# Editing a minibinder against an Autographiviridae nucleotidyl transferase

The starting design is a 70-residue minibinder that lays one strand and one helix against a nucleotidyl transferase from Autographiviridae. All structures and outcomes described here are computed, and none is measured.

Target sequence: MTLQDLQAIQDKIQFTTGFSFVLAGGCVRDVLYNRVPKDFDAVLCMGGSTYVEAFEVVQGISDRLSRLGYSSRCYQAYGTGVNPNTLEPLDVHADSFHLRYLACMKTVIDGHDIDLLFSTDEHIADHVAHHDCNINMVWLDSDALRGYNGITQPVSRLEFRPNINPKRVKYMTEKLRDYGF

Starting design: MKRKFIMQIVFGGVDVELYTQGNDFILIVNDKELVYPNGDVSSEPEDLTPAELRMVERFALTIKRLHEQR

Structure prediction before any mutation:
Amino acid sequence: MTLQDLQAIQDKIQFTTGFSFVLAGGCVRDVLYNRVPKDFDAVLCMGGSTYVEAFEVVQGISDRLSRLGYSSRCYQAYGTGVNPNTLEPLDVHADSFHLRYLACMKTVIDGHDIDLLFSTDEHIADHVAHHDCNINMVWLDSDALRGYNGITQPVSRLEFRPNINPKRVKYMTEKLRDYGF
Amino acid sequence: MKRKFIMQIVFGGVDVELYTQGNDFILIVNDKELVYPNGDVSSEPEDLTPAELRMVERFALTIKRLHEQR
């Protein structure tokens, strides 16, 4: 799979949803290292949105997908509680990784498994900075002929964010050994 | 007729699934099934929490749009 193939997938997601989702993380990493991604994380940065506004966007995308013949499943992000009686957002702590997403919507477009991530960050660079490892701190640049943006690739070694679960560090180190690490 | 899955939204502790079955729309709200024959959303469901009712109201708009597209 090429970066041009990734750009085509991103363009299709943007056309199908009507929003400027950006491919990020593992799918971009895998293409940069000549691997085929199994799934595609597409991020919509919604910094400053209330939970009610985010739900309206989620519902609007679900409606559009259904009218175009796609099915979807959408889950509110873990740890972003809403009062079940009022549907108002609870006052939640913003420093948790579980609170970086308002929701995740899963769908299939052209045979690709797509995770639509509704991020609390205002900019894609801020969103990917919370990823676990430097190699995953990447997104597909909208100027597709240039490839990607983020931390300079190829990285010389894997560098993890502080306080990452050691089991996650071991898992990622072993998984990425075939990439040359 | 077999039900066709359309969408699921889990939000605010409420899990709603939408299906079609022939000309009818079916909502599964947590575990309660609501049937809207021919997309008629005028009936008022019983025994739902306020949060469930709000979600049903939002899905009624989706049902109207899908029915009008037919």

The binder strand pairs with a target strand through backbone hydrogen bonds, from Gln8 and Val10 to target Ser72, Cys74 and Gln76. At one end, binder Phe5 lies across target Ser71, Ser72 and Arg73. At the other, binder Phe11 joins Met55 of the binder helix against target Phe55. Farther along that helix, Thr62 and Arg65 engage target Asp63, and Gln69 reaches target Arg67.

## 1. Arg58Ser

The first design changes binder arginine 58 to serine, and predicted affinity rises. The arginine, on the helix, rests against target Phe55 and has a backbone hydrogen bond to target Gln59. Serine gives up the Phe55 contact but still hydrogen-bonds to Gln59. These contacts do not explain the gain. The design becomes the current lead.

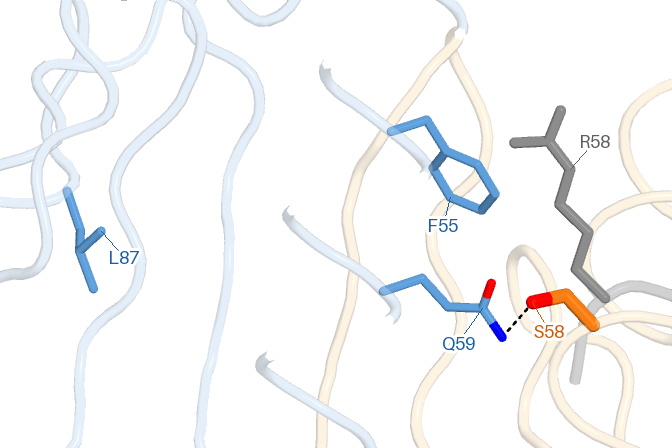
Arg58Ser near target Phe55, Gln59 and Leu87, with the old side chain gray, the new one orange and target residues blue. In every panel, a dashed line is a polar contact in that particular model; a bond that most other predictions lack is treated as absent in the text.

## 2. Met7Lys, Gln8Glu

Changing methionine 7 to lysine and glutamine 8 to glutamate is predicted to improve binding. On the binder strand, Lys7 adds a hydrogen bond to target Ser62, which methionine only touches. Glu8 keeps the strand pairing and the hydrogen bond to target Tyr75, while its negative charge turns a hydrogen bond with target Arg73 into a salt bridge. Either polar gain could be responsible, and both edits carry forward.

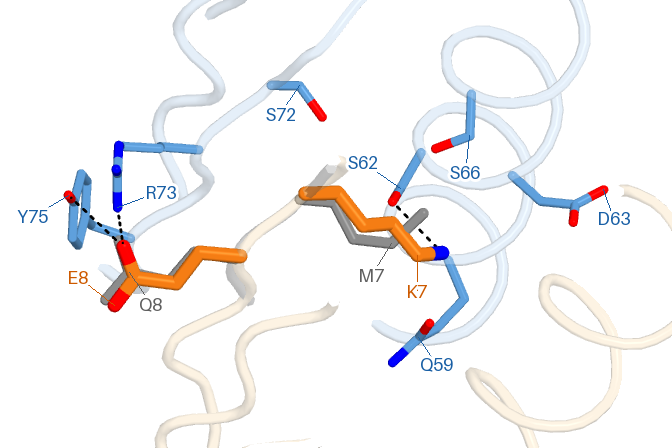
Met7Lys and Gln8Glu with target Ser62, Arg73 and Tyr75.

## 3. Lys7His, Glu8Ile, Arg65Tyr

Lysine 7 to histidine, glutamate 8 to isoleucine and arginine 65 to tyrosine are together predicted to be very damaging. No reliable bound arrangement emerges. Isoleucine and tyrosine cannot form the current lead's salt bridges to target Arg73 and Asp63, so lost charge pairing is a plausible cause.

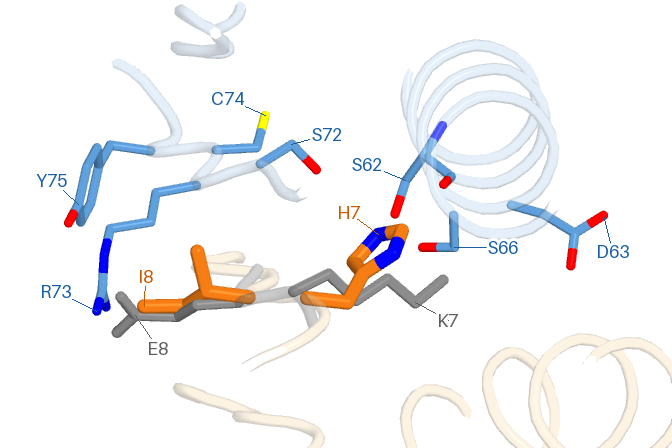
Lys7His and Glu8Ile, laid onto the earlier pose, near target Ser62, Arg73 and Tyr75.

## 4. Phe5Ile, Phe59Leu, Leu66Val

With phenylalanine 5 to isoleucine, phenylalanine 59 to leucine and leucine 66 to valine, the modelled interaction gets much weaker. The binder's placement becomes uncertain. In the current lead, Phe5 covers the target strand, Leu66 meets target Arg67, and Phe59 only grazes target Gln59. All three side chains shrink, which may cost packing at the interface or within the binder.

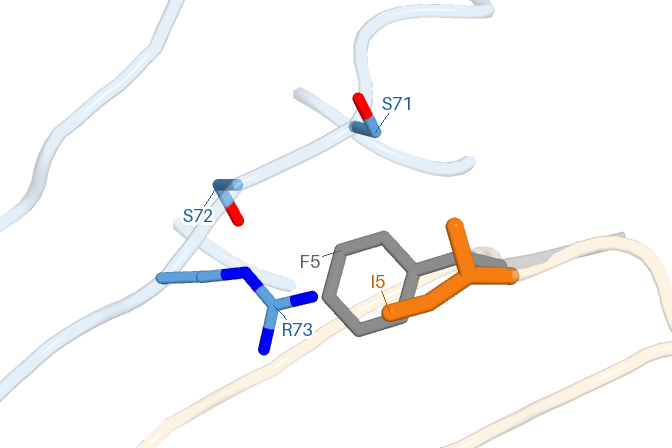
Phe5Ile, superimposed on the earlier pose, beside target Ser71, Ser72 and Arg73.

## 5. Glu8Trp, Phe59Asn

This design changes glutamate 8 to tryptophan and phenylalanine 59 to asparagine, and predicted affinity falls sharply. Trp8 preserves the backbone pairing and lies against target Arg73 and Tyr75, but loses the salt bridge and hydrogen bond to them. Binder Lys7 shifts from target Ser62 to Asp63, which Asn59 only brushes. Bulk may be a poor substitute for charge at position 8, though asparagine could also unsettle the helix.

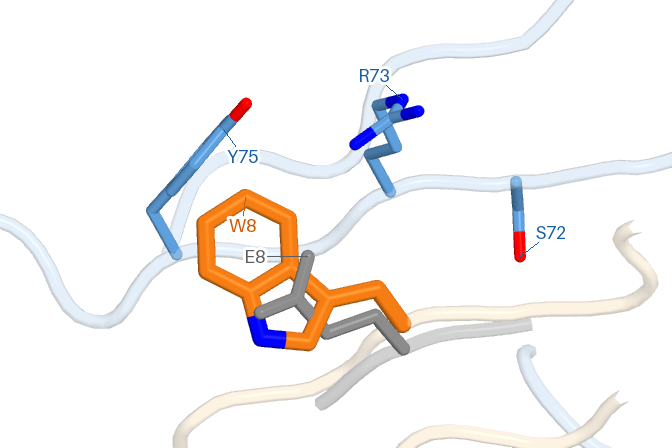
Glu8Trp with target Ser72, Arg73 and Tyr75.

## 6. Lys7Arg, Met55Leu

Lysine 7 to arginine with methionine 55 to leucine is predicted to impair binding severely. Arg7 still hydrogen-bonds to target Ser62, and Leu55 still sits against target Phe55. The contacts therefore leave the cost of this chemically conservative pair unexplained.

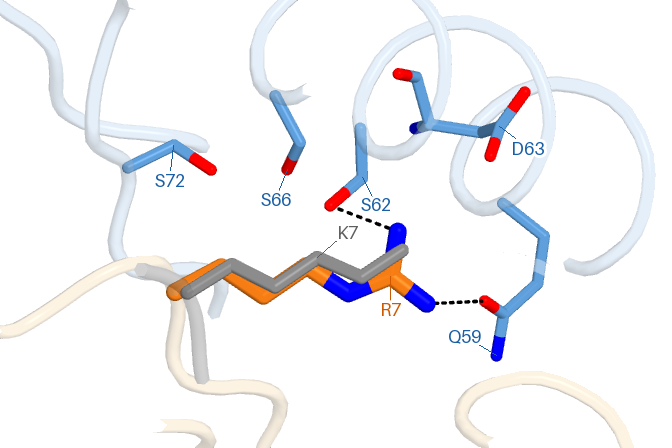
Lys7Arg among target Gln59, Ser62, Asp63 and Ser66.

## 7. Phe11Val, Arg65Tyr, Gln69Tyr

Changing phenylalanine 11 to valine, arginine 65 to tyrosine and glutamine 69 to tyrosine is predicted to be very harmful. The complex cannot be modelled with confidence. Valine is probably too short to span target Tyr51, Phe55 and Gln76 as Phe11 does, and Tyr65 lacks the charge that pairs with target Asp63.

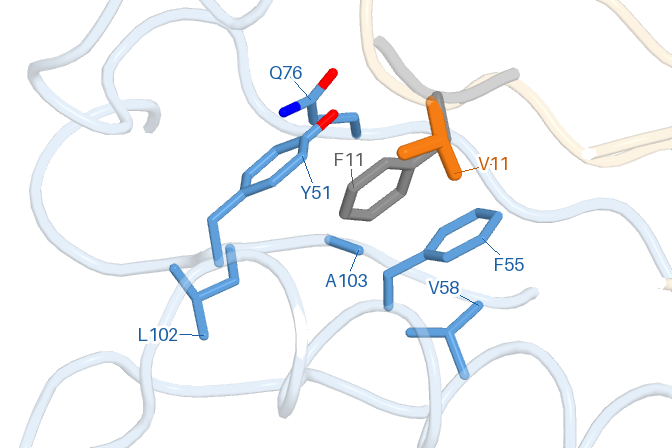
Phe11Val, overlaid on the earlier pose, facing target Tyr51, Phe55 and Gln76.

## 8. Thr62Glu, Gln69Lys

After the helix edits threonine 62 to glutamate and glutamine 69 to lysine, predicted affinity falls steeply. Where Thr62 hydrogen-bonds to target Asp63, Glu62 puts a negative charge beside it, which is likely repulsive. Lys69 keeps the hydrogen bond to the backbone of target Arg67, but both it and binder Leu66 lose their packing on that residue.

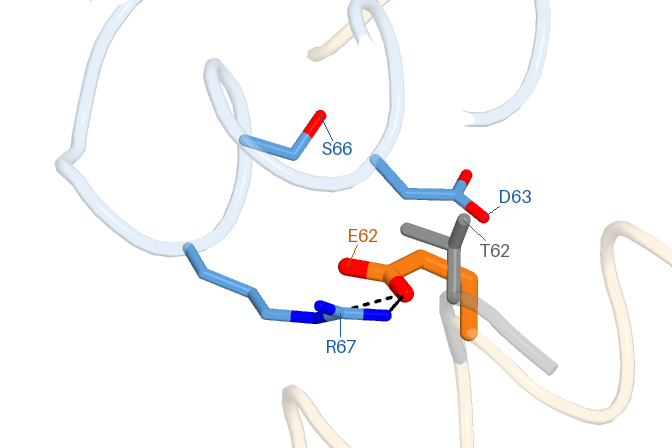
Thr62Glu with target Asp63, Ser66 and Arg67.

## 9. Phe5Glu, Phe11Ser, Met55Ala

This design combines phenylalanine 5 to glutamate, phenylalanine 11 to serine and methionine 55 to alanine, and the modelled interaction gets far weaker. There is no dependable pose to inspect. The edits strip nonpolar surface from both ends of the paired strand and truncate two partners of target Phe55, which probably accounts for the loss.

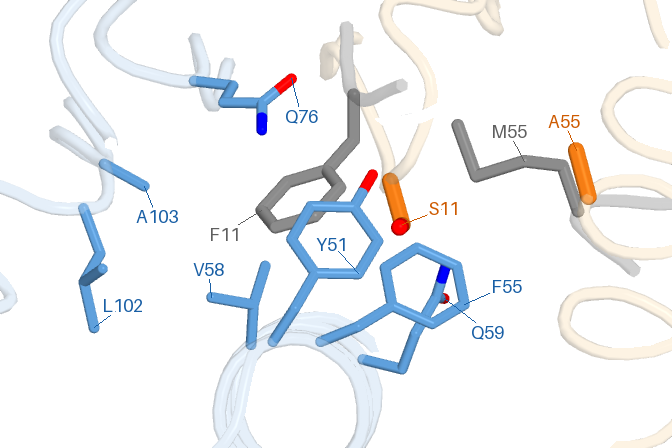
Phe11Ser and Met55Ala, placed on the earlier pose, near target Tyr51, Phe55 and Gln76.

## 10. Val10Leu, Thr62Glu, Arg65Tyr

Valine 10 to leucine, threonine 62 to glutamate and arginine 65 to tyrosine are jointly predicted to be highly damaging. Leu10 reproduces valine's contacts. Glu62 gains a hydrogen bond to target Ser66 and a salt bridge to target Arg67, but sits close to the like charge of target Asp63. Tyr65 drops the salt bridge to Asp63, although binder Lys7 forms one, and binder Gln69 leaves Arg67. The new polar contacts apparently do not repay these costs.

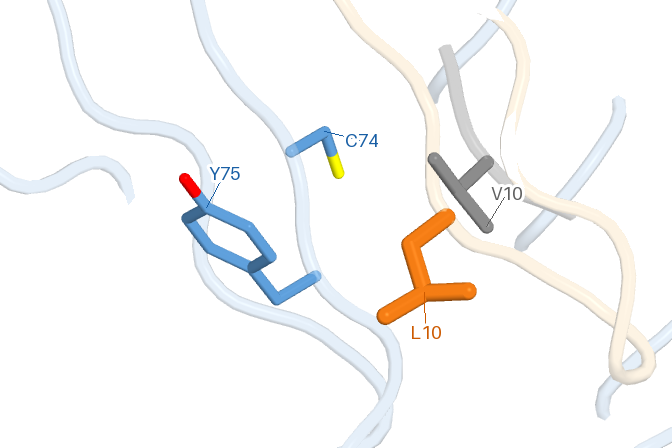
Val10Leu beside target Cys74 and Tyr75.

## 11. Ile9Trp, Leu66Val

With isoleucine 9 to tryptophan and leucine 66 to valine, predicted affinity falls a long way. Ile9 touches target Gln59 and Ser62, and Trp9 extends this to target Val58, Cys74 and Gln76. However, binder Phe11 loses target Phe55, Glu8 loses its hydrogen bond to target Tyr75, and Val66 makes no lasting contact. The large ring may gain its contacts by displacing its neighbours.

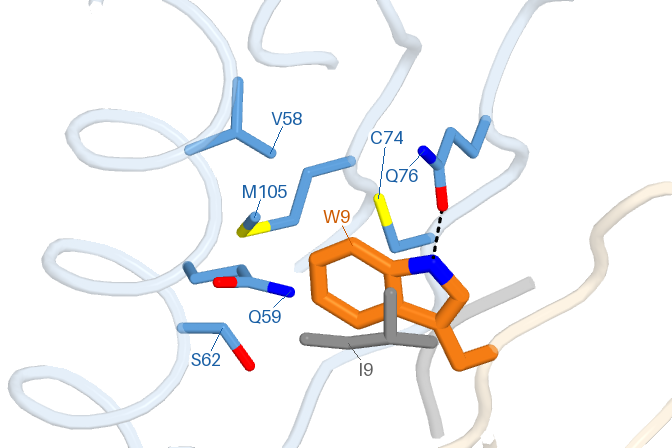
Ile9Trp among target Val58, Gln59, Ser62, Cys74 and Gln76.

## 12. Ser58Asp, Gln69Ile

Changing serine 58 to aspartate and glutamine 69 to isoleucine is predicted to impair binding greatly. Asp58 keeps serine's contacts with target Gln59 and adds one with target Phe55. Ile69 has no side-chain amide to bond with the backbone of target Arg67 and scarcely reaches it. That loss may matter, as may placing an acid in the region of target Glu56.

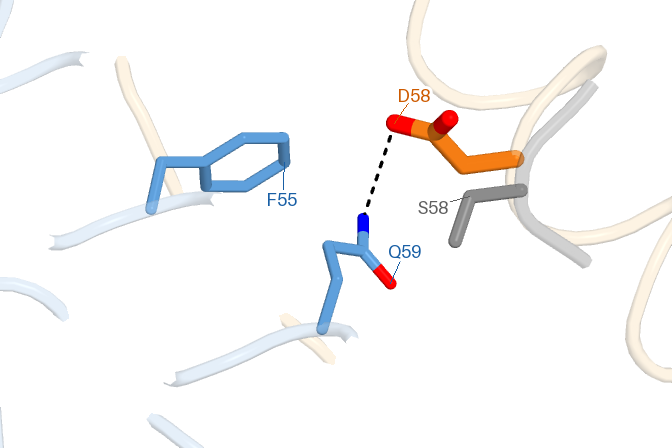
Ser58Asp with target Phe55 and Gln59.

## 13. Lys7Glu, Leu66Tyr

Lysine 7 to glutamate with leucine 66 to tyrosine is predicted to be strongly harmful. The binder finds no well-defined position. The charge reversal may bring repulsion from target Asp63, which Lys7 reaches in some designs, and tyrosine may fit poorly against target Arg67.

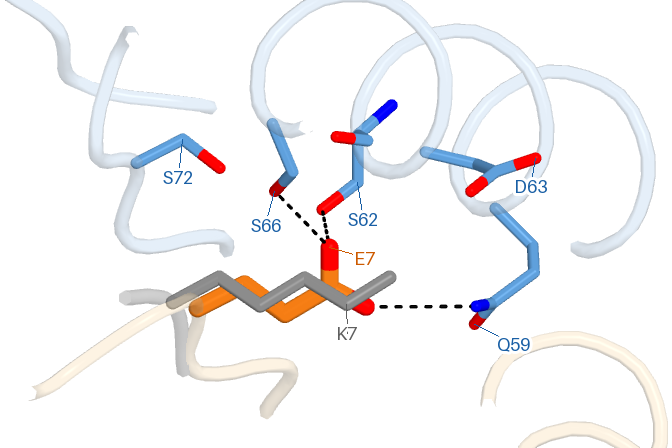
Lys7Glu near target Ser62, Asp63 and Ser66.

## 14. Phe5Glu, Glu8Asp, Gly12Trp

Here the edits are phenylalanine 5 to glutamate, glutamate 8 to aspartate and glycine 12 to tryptophan, and the modelled interaction gets much weaker. The pose is too uncertain to assign contacts. Position 5 loses its ring, and the shorter Asp8 may reach target Arg73 less easily. Tryptophan may also crowd the loop where the Gly12 backbone hydrogen-bonds to target Tyr51 and Gln76.

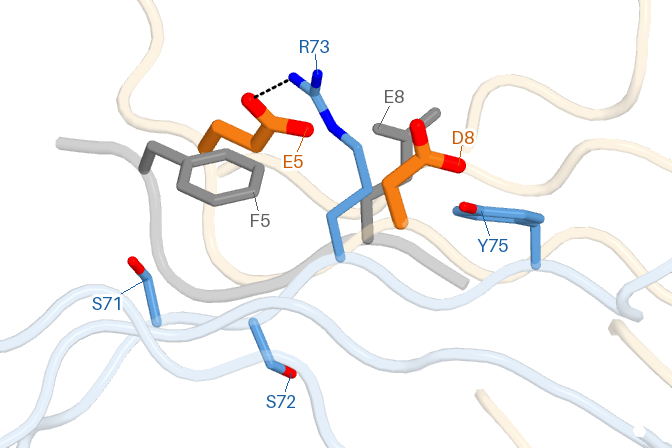
Phe5Glu and Glu8Asp with target Ser71, Ser72, Arg73 and Tyr75.

## 15. Phe5Tyr, Ser58Asp, Leu66Phe

On changing phenylalanine 5 to tyrosine, serine 58 to aspartate and leucine 66 to phenylalanine, predicted affinity falls sharply. Without a trustworthy bound structure, the cause is unclear. An added hydroxyl by the target strand, an acid near the target helix and extra bulk at target Arg67 are all candidates.

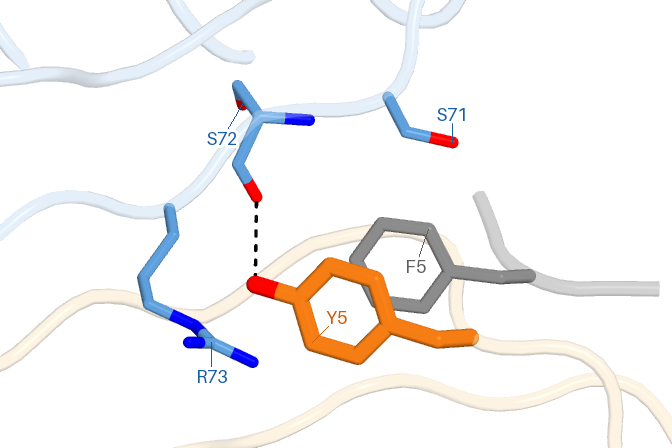
Phe5Tyr beside target Ser71, Ser72 and Arg73.

## 16. Phe11Trp, Ser58Arg, His67Asn

Phenylalanine 11 to tryptophan, serine 58 to arginine and histidine 67 to asparagine are together predicted to be advantageous. Trp11 retains target Tyr51, Phe55 and Gln76, and its larger ring also reaches the target's nonpolar Ala54, Val58 and Ala103. The restored Arg58 now forms a salt bridge with target Glu56, absent at the start, so its value may depend on its surroundings. Binder position 67 has no persistent target contact before or after, and Glu8 loses its hydrogen bond to target Tyr75. Fuller packing and the new charge pair may both contribute. All three edits pass into the current lead.

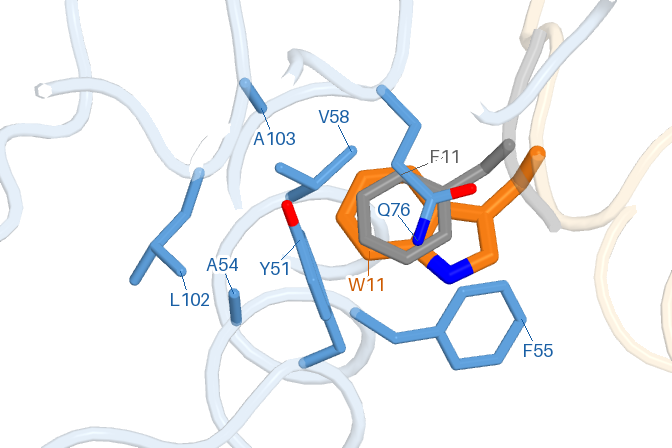
Phe11Trp among target Tyr51, Ala54, Phe55, Val58, Gln76 and Ala103.

## 17. Phe5Leu, Ile6Phe, Gln69Asn

With phenylalanine 5 to leucine, isoleucine 6 to phenylalanine and glutamine 69 to asparagine, the modelled interaction gets far weaker. Phe6 keeps the backbone pairing with target Ser72 and adds contacts with target Ser66, Gly69, Tyr70 and Ser71. Leu5, however, touches only target Arg73, the shorter Asn69 and binder Leu66 both lose target Arg67, and Lys7 moves from target Ser62 to Asp63. These losses seem to outweigh the added packing.

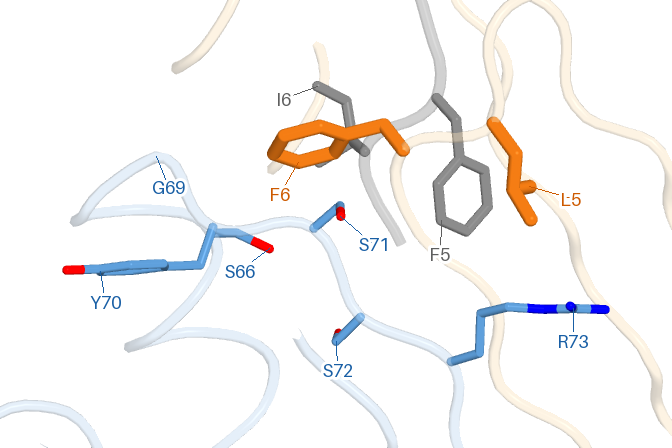
Phe5Leu and Ile6Phe with target Ser66, Tyr70, Ser71, Ser72 and Arg73.

## 18. Lys7Met, Trp11Phe

Reverting lysine 7 to methionine and tryptophan 11 to phenylalanine is predicted to impair binding. Met7 touches target Ser62 without a hydrogen bond, and Phe11 falls short of target Val58 and Ala103. Contacts regained elsewhere, including the bond from Glu8 to target Tyr75, apparently do not compensate. The result supports Lys7 and Trp11 as a pair without separating their effects.

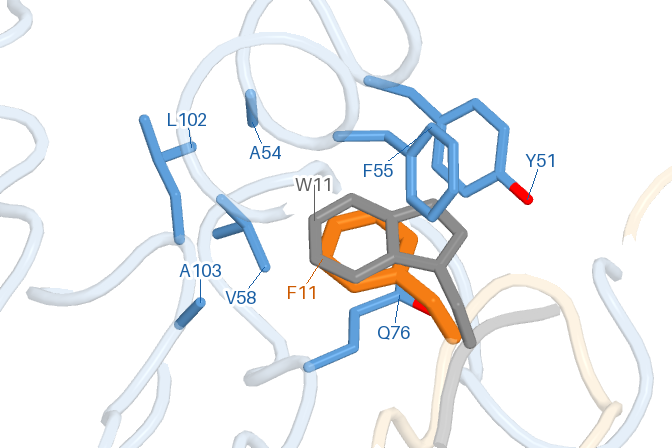
Trp11Phe among target Tyr51, Phe55, Val58 and Ala103.

## The best design

Design 16 is the best overall, with a confidently modelled interface and a predicted interaction far stronger than at the start. It carries Lys7, Glu8, Trp11 and Asn67, with position 58 back at its original arginine.

Final sequence: MKRKFIKEIVWGGVDVELYTQGNDFILIVNDKELVYPNGDVSSEPEDLTPAELRMVERFALTIKRLNEQR

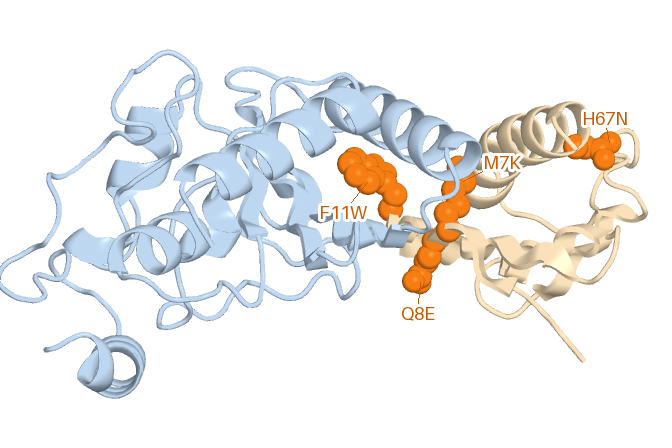
The final complex, with the target pale blue, the binder pale orange and side chains that differ from the start as orange spheres.

## What this target wants from a binder

The predictions favor a binder strand whose positions 6, 8 and 10 pair with the backbone of target Ser72, Cys74 and Gln76. Aromatic rings flank that pairing: Phe5 over target Ser71 to Arg73, and Trp11 in the largely nonpolar patch around target Phe55, with binder Met55 alongside and Gly12 in the loop. Between the rings, they favor Lys7 to hydrogen-bond with target Ser62 and Glu8 to pair with target Arg73.

On the binder helix, the favored side chains complement the target's acids, with Thr62 and Arg65 at target Asp63, while Leu66 and Gln69 hold target Arg67. Position 58 is less settled: serine is preferred in the starting design, but arginine reaches target Glu56 in the best one.

The predictions disfavor designs that shrink the rings at positions 5 and 11, remove the salt bridges at 8 and 65, put acids at 7, 58 or 62, or add bulk at 6 or 9 at the expense of existing contacts. Each of these edits comes with others, so the cautions are firmer for the combinations than for any single residue.